# Nanobody design against a mycobacterial DUF4242 protein

The target was a DUF4242 domain-containing protein from Mycobacteriaceae.

Target sequence: MSGAVPTATRFLVEWYRPDLTPQSTDDLVADLDRATADLSAEGSPVWVLMTLAVPTDEVLYGVFAAHSPDVVQAACIRAGAAPERMSYDVDARITEHFRVGSSGPPPQLAV

Starting nanobody: QVQLQESGGGLVQAGGSLRLSCAASGNIFNLFGAGWYRQAPGKEREFVAAIQGLGNTAYADSVKGRFTISRDNAKNTVYLQMNSLKPEDTAVYYCASADEDYWGQGTQVTVSS

Backbone model:
């Protein structure tokens, strides 16, 4: 067997948001941060990894990590923003430079 | 590649304290948050604590009031302060990035009665 610990799967949530503003985006992200923390404490780990606002399309996207789509939906509903659409088994990739940071990595840890 | 390294585990008597550290080789904890999990012998891995991307914290009921998760963004490190330890807290403790792509190898915590 591989020695890798299984990862949570990823979900893409779309919200239709006419009149999307930086403030309304910040407010939703804060509500999601709280909702995901609360659900995690209840035994259902869930995380907001990224949000992408596209005001010209009137859409906000959210990328979540969780072990069930029902938990993602619950987080969104608790945050006051039921999903317009949810996509499952999303392959989200973040470039190595973004993850490592701008000042260079700390010393490589032994594997 | 981002790597995670736990430290701070050990043997402690009931009622004692330990502080676990999880150092990352990248800026992953600032962006996504982090979690601590544990697995006791013969049991499934269970959630212990989380710190979300904006800093909201969450704890399993069994550890609320005794454990505190925190992070030091300048050091890319997440901590778990464990107070009032009980024999039931005996487990291997794992840190993980919030996206669960990266896990440490675990640190043993043993609480003797």
């Amino acid at each position: 067997m591989s020695g890798a610990v299984p990862t949570a799967t990823r979900f893409l949530v779309e919200w239709y948001r006419p009149d999307l503003t930086p403030q309304s985006t910040d407010d939703l992200v804060a509500d999601l941060d709280r909702a995901t923390a609360d659900l995690s404490a209840e035994g259902s780990p869930v995380w907001v990894l990224m949000t992408l606002a596209v005001p010209t399309d009137e859409v906000l996207y959210g990328v979540f990590a969780a072990h069930s789509p029902d938990v993602v939906q619950a987080a969104c509903i608790r945050a006051g923003a039921a999903p317009e659409r949810m996509s499952y088994d999303v392959d989200a990739r973040i470039t190595e430079h973004f993850r490592v940071g701008s000042s260079g990595p700390p010393p490589q840890l032994a594997v | 590649q981002v790597q995670l390294q736990e430290s701070g585990g050990g043997l402690v008597q009931a009622g004692g304290s330990l502080r676990l550290s999880c150092a990352a080789s990248g800026n992953i904890f600032n962006l996504f948050g982090a979690g601590w999990y544990r697995q006791a012998p013969g049991k499934e891995r269970e959630f212990v604590a989380a710190i979300q991307g904006l800093g909201n914290t969450a704890y399993a009921d069994s550890v609320k009031g005794r454990f505190t998760i925190s992070r030091d963004n300048a050091k890319n490190t997440v901590y778990l302060q464990m107070n009032s330890l009980k024999p039931e807290d005996t487990a291997v403790y794992y840190c993980a990035s919030a996206d669960e792509d990266y896990w440490g190898q675990g640190t043993q915590v043993t609480v003797s009665s």

All structures and outcomes described here were predicted by a model, and none was checked by experiment.

## Round 1: G53->H

The replacement G53->H in CDR2 left predicted binding about the same. Glycine hydrogen-bonded to target D33 through its backbone, and histidine did likewise, as that bond needs no particular side chain. Binder R45 also picked up a contact with target V5, to no evident benefit. The starting design remained the template.

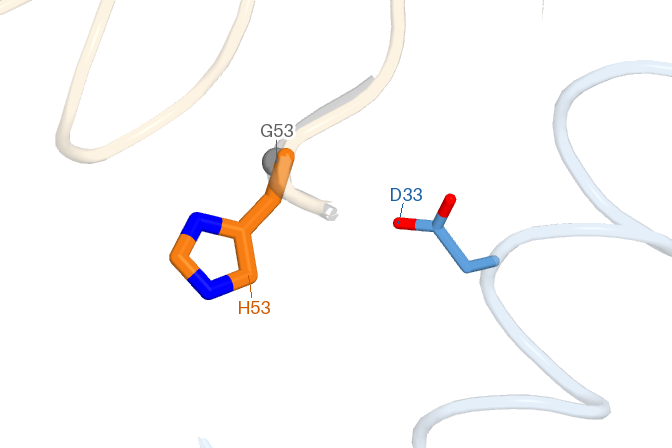
G53->H beside target D33, with the old residue in gray, the new one in orange and the target in blue. Only one of the repeated predictions is pictured each time, with dashes for its possible hydrogen bonds; a bond that most other predictions lack is treated as absent in the text.

## Round 2: A58->Q

With A58->Q in CDR2, the nanobody was predicted to bind more weakly. Alanine had rested against A37 and A41 on a target helix, whereas the glutamine variant could not be placed reliably. A long, polar side chain probably had too little room against those small, nonpolar residues.

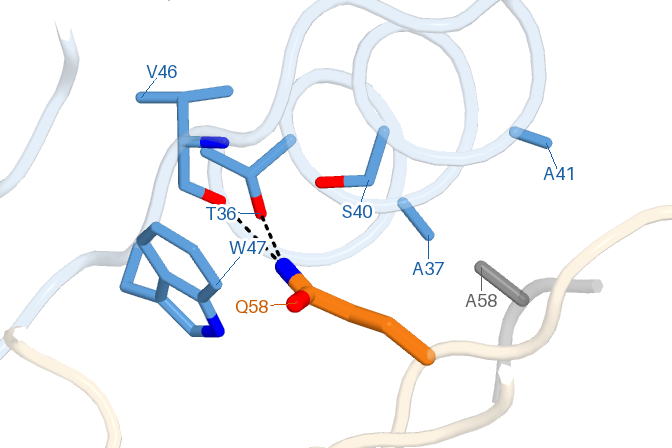
A58->Q with target T36, A37, S40, A41, V46 and W47.

## Round 3: T57->V

T57->V in CDR2 was level with the template by the score. Both residues only grazed target A37, so exchanging a hydroxyl for a methyl changed little locally. Binder N56 lost its hydrogen bond to target R34, and binder Y102 its packing against target R99, without apparent cost.

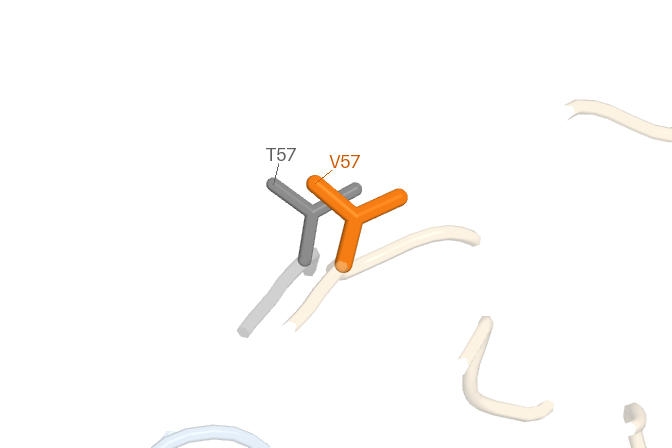
T57->V, with no target residue near enough to be drawn.

## Round 4: A50->W

A50->W in CDR2 was expected to reduce affinity. The alanine methyl had lain against W47 on a target strand, and with tryptophan no dependable binding mode emerged. The target's own indole likely occupied the space that a second one would need.

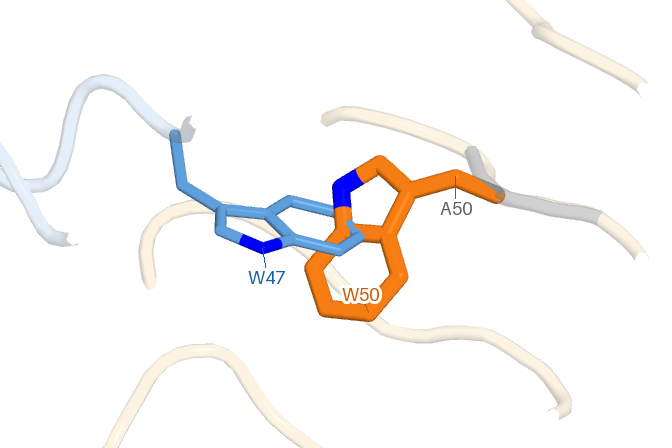
A50->W laid onto the template's pose, next to target W47.

## Round 5: A98->V

The CDR3 variant A98->V was expected to be a weaker binder. Alanine had both packed against target W47 and hydrogen-bonded to it through the backbone. The valine complex was too uncertain to interpret, but branching so near the main chain may have hindered that close approach.

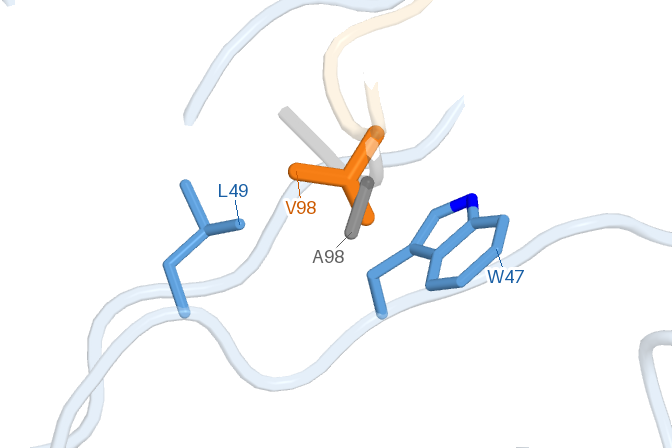
A98->V near target W47 and L49.

## Round 6: F32->Y

F32->Y in CDR1 made no appreciable difference to predicted affinity. Either ring lay against the hydrophobic target residues L49 and I94, and the added hydroxyl found no partner. Nearby, binder N27 gained a contact with target V100, while binder L31 lost one with target F98.

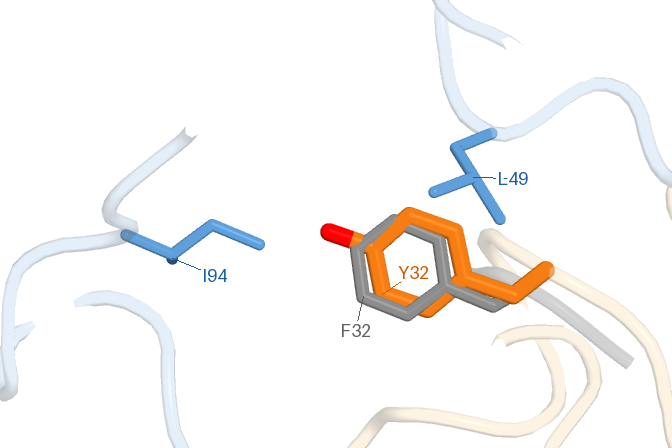
F32->Y with target L49 and I94.

## Round 7: N56->S

After N56->S in CDR2, the nanobody was predicted to bind more tightly, and it became the template. Serine kept asparagine's backbone and side-chain hydrogen bonds to target D33, along with its packing against target D33 and R34. The hydrogen bond to R34 disappeared, as did the packing of binder Y102 against target R99. The contacts alone did not explain the gain, though a compact hydroxyl may have engaged the carboxylate with less strain than the longer amide.

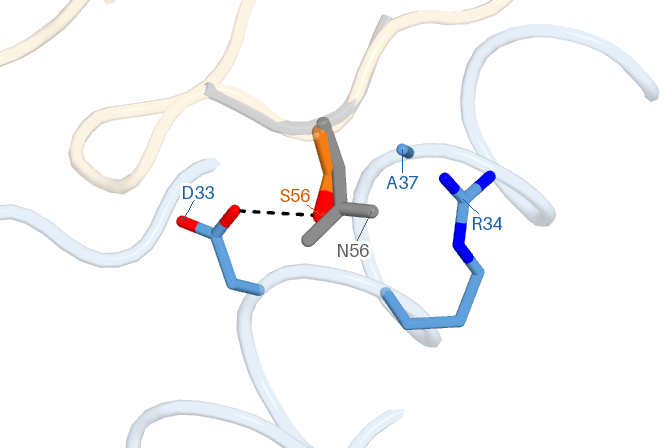
N56->S alongside target D33, R34 and A37.

## Round 8: D101->E

D101->E in CDR3 was expected to leave affinity much as it was. Aspartate had formed a salt bridge with target R10, while the longer glutamate merely brushed that arginine. The ion pair therefore seemed to contribute little, as is common when water competes for the charges.

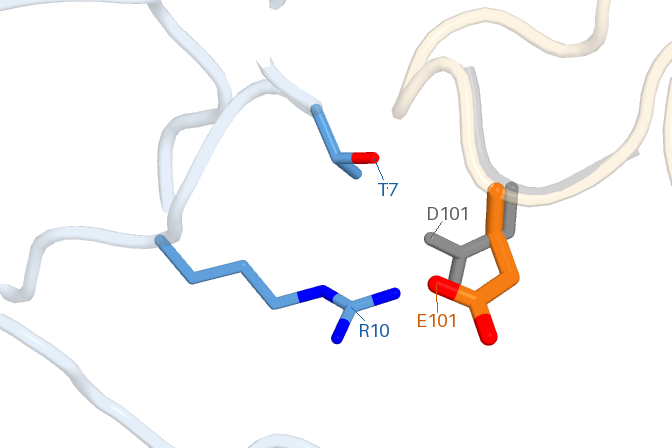
D101->E near target T7 and R10.

## Round 9: F32->W

By the score, F32->W was neither superior nor inferior. In this template phenylalanine contacted target L49, and the larger indole reached target I94 and R99 as well. However, the nanobody shifted, and its Q52 lost a hydrogen bond to the backbone of target V46, perhaps offsetting the extra packing.

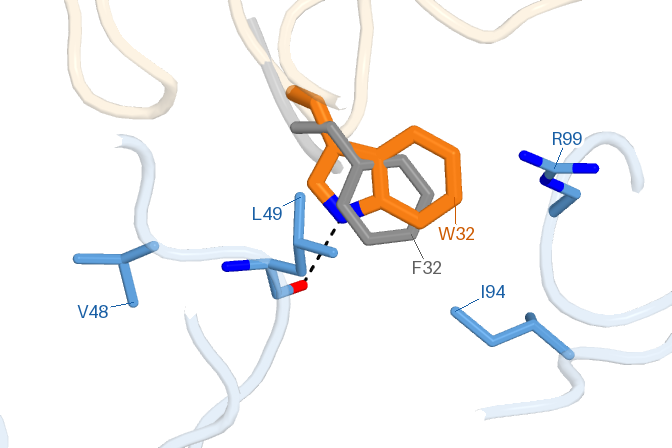
F32->W among target V48, L49, I94 and R99.

## Round 10: D101->Y

The D101->Y variant was predicted to bind about as well as the template. It exchanged the salt bridge with target R10 for packing against target T7, which suggested that a negative charge was dispensable here.

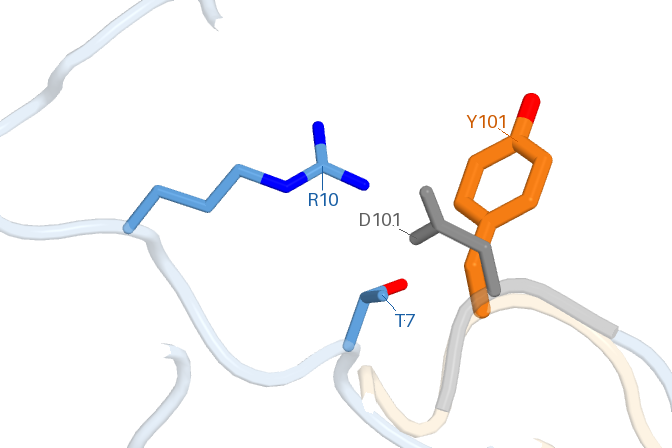
D101->Y with target T7 and R10.

## Round 11: L54->V

L54->V in CDR2 was inferior by the score. Leucine had lain against target V29 and D33 while its backbone hydrogen-bonded to D33, but the model found no convincing placement with valine. Although also hydrophobic, valine is shorter and branches earlier, so it may have fallen short of the helix surface.

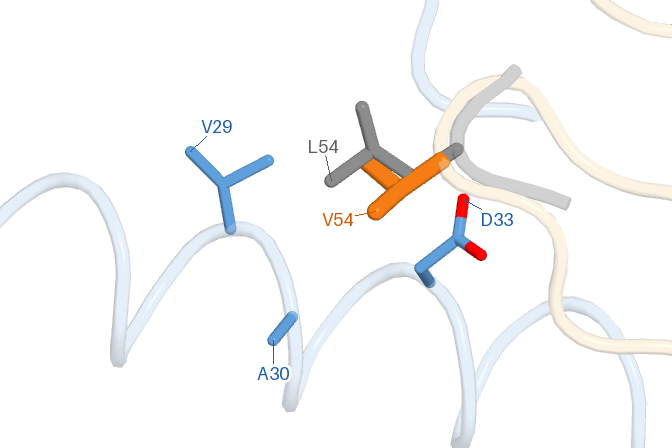
L54->V beside target V29, A30 and D33.

## Round 12: S56->G

S56->G was expected to reduce affinity sharply. It removed the hydroxyl that bonded to target D33 and the side chain that lay against target D33 and R34, and the binding mode became uncertain. Added loop flexibility may have compounded those losses.

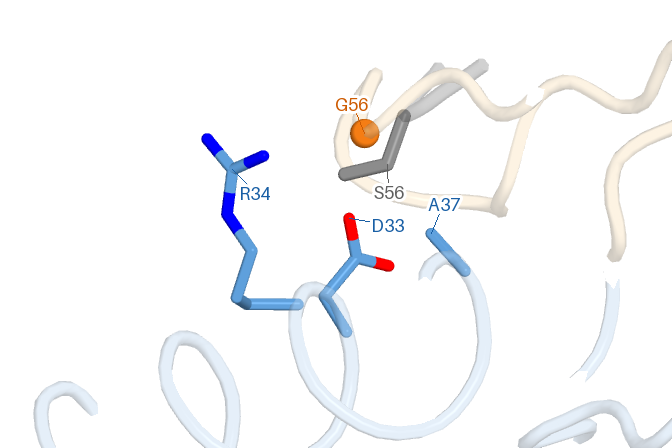
S56->G with target D33, R34 and A37.

## Round 13: S56->Y

The nanobody carrying S56->Y was expected to be a far weaker binder. Serine had fitted closely against target D33 and R34, whereas tyrosine yielded no trustworthy complex. Its hydroxyl sits at the far end of a bulky ring and presumably could not stand in for serine's.

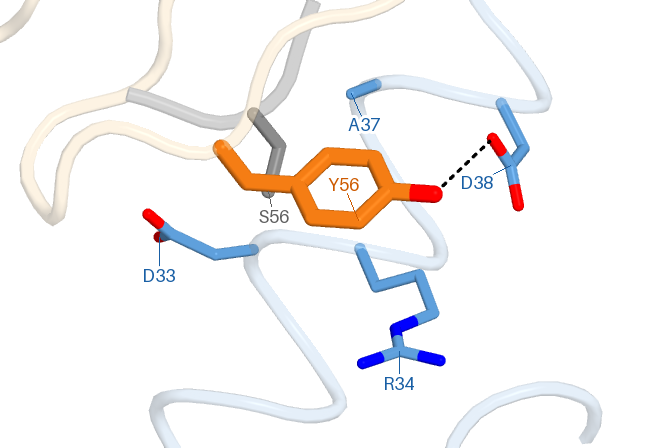
S56->Y near target D33, R34, A37 and D38.

## Round 14: L54->N

With L54->N, the design was predicted to bind much more weakly. Leucine's contacts with target V29 and D33 gave way to a poorly defined complex. Asparagine has a similar shape but is polar, and its larger penalty compared with valine suggested that this position needed hydrophobic character as well as reach.

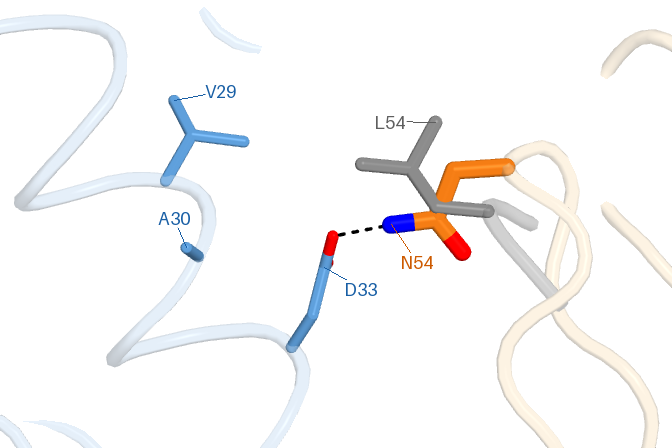
L54->N alongside target V29, A30 and D33.

## Round 15: L31->I

Predicted affinity hardly moved with L31->I in CDR1. Leucine only skimmed target R99 in this template, and isoleucine made no consistent target contact, so there was apparently little to lose.

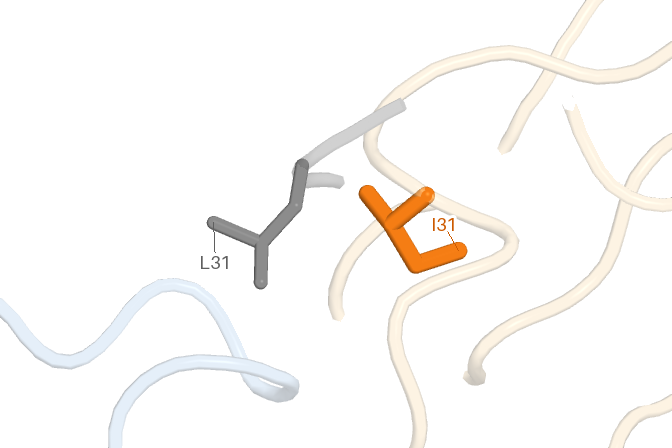
L31->I with the old binder laid onto the new pose and no target residue close enough to show.

## Round 16: A58->G

A58->G was expected to enhance affinity greatly, and it joined S56 in the template. Alanine had packed against target A37, while glycine only lightly touched target A37 and A41. Together with the glutamine result, this suggested that even a methyl crowded the helix. Removing it may have let the surrounding surfaces settle together, although no substantial new contact accounted for the gain.

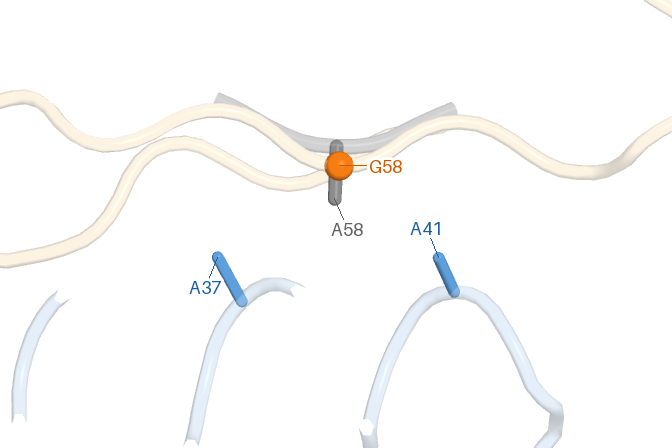
A58->G opposite target A37 and A41.

## Round 17: G53->A

G53->A was roughly equal to the new template by the score. The backbone hydrogen bond to target D33 survived, although the nanobody moved and its W103 lost contact with target V5. As with histidine, the main chain seemed to do the work here.

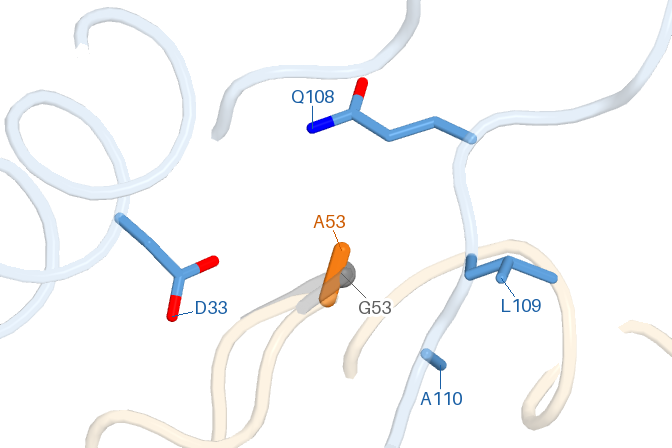
G53->A with target D33, Q108, L109 and A110.

## Round 18: A98->G

The A98->G variant was expected to be a stronger binder and became the template. Glycine gave up alanine's packing against target W47 but kept the backbone hydrogen bond. Binder E100 gained its own hydrogen bond to that tryptophan, and binder L31 came to rest on target F98. Given the penalty with valine, less bulk or more backbone freedom probably helped CDR3 fit around the indole.

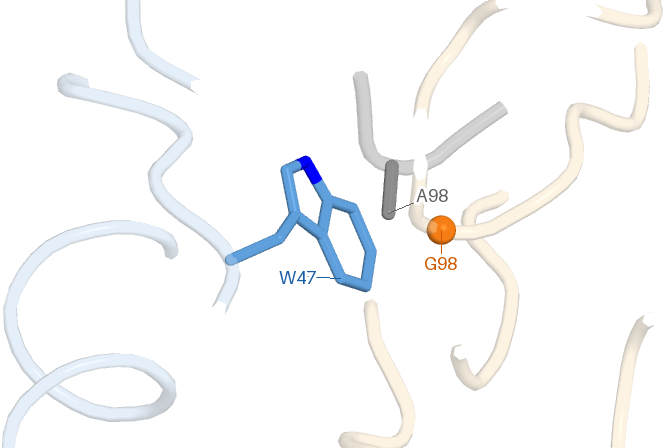
A98->G next to target W47.

## Round 19: S56->F

S56->F was far inferior by the score and was not kept. Phenylalanine still packed against target D33 and R34, but lost serine's backbone and side-chain hydrogen bonds to D33, plus the bond it made in this template to the backbone of R34. Packing alone apparently could not replace that polar network.

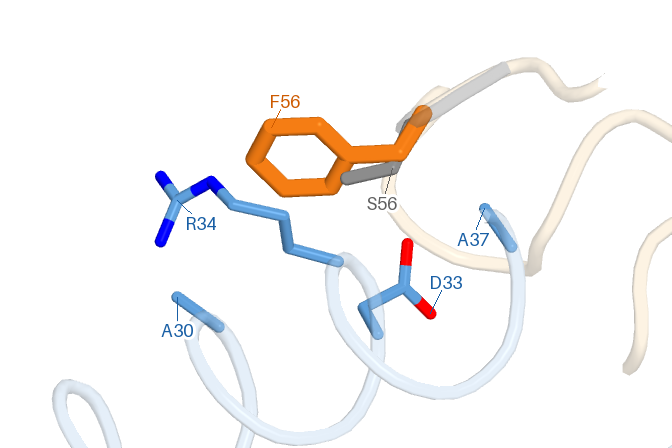
S56->F among target A30, D33, R34 and A37.

## The final design and what the target favored

The best design carried N56->S/A58->G/A98->G. It was predicted to bind far more tightly than the starting nanobody, with moderate confidence in the modelled interface.

Final nanobody: QVQLQESGGGLVQAGGSLRLSCAASGNIFNLFGAGWYRQAPGKEREFVAAIQGLGSTGYADSVKGRFTISRDNAKNTVYLQMNSLKPEDTAVYYCASGDEDYWGQGTQVTVSS

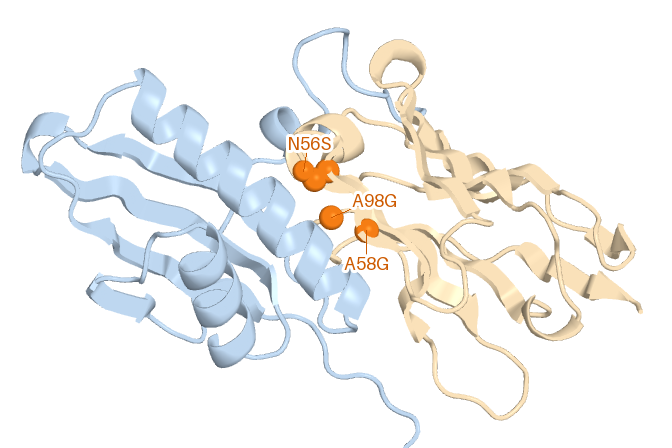
The final complex, with the target in pale blue, the binder in pale orange and the N56->S/A58->G/A98->G replacements as orange spheres.

The predictions favored a CDR2 fitted closely to the target helix. The backbone of binder residues 53 to 56 hydrogen-bonded to target D33, and serine, small and polar, was the best residue tried at 56. Binder position 54 favored leucine, whose hydrophobic side chain reached target V29 and A30. Glycine was preferred at binder 58, facing the helix, and at binder 98, facing target W47, while alanine suited binder 50 against the same tryptophan.

Binder position 32 accepted each aromatic tried against target L49 and I94. Binder Q52 hydrogen-bonded to target T36 and V46, binder D99 paired with target R10 and R99, and binder E100 bonded to target W47 and H67. Those polar residues were never varied, so their importance rested on the modelled contacts alone.

The predictions argued against added bulk at binder 50, 58 and 98, against glycine or aromatics at 56, and against shorter or polar side chains at 54. Replacements at binder 31, 32, 53, 57 and 101 made little difference. Every predicted gain came from shrinking a side chain at a close contact while preserving the hydrogen bonds to target D33 and W47.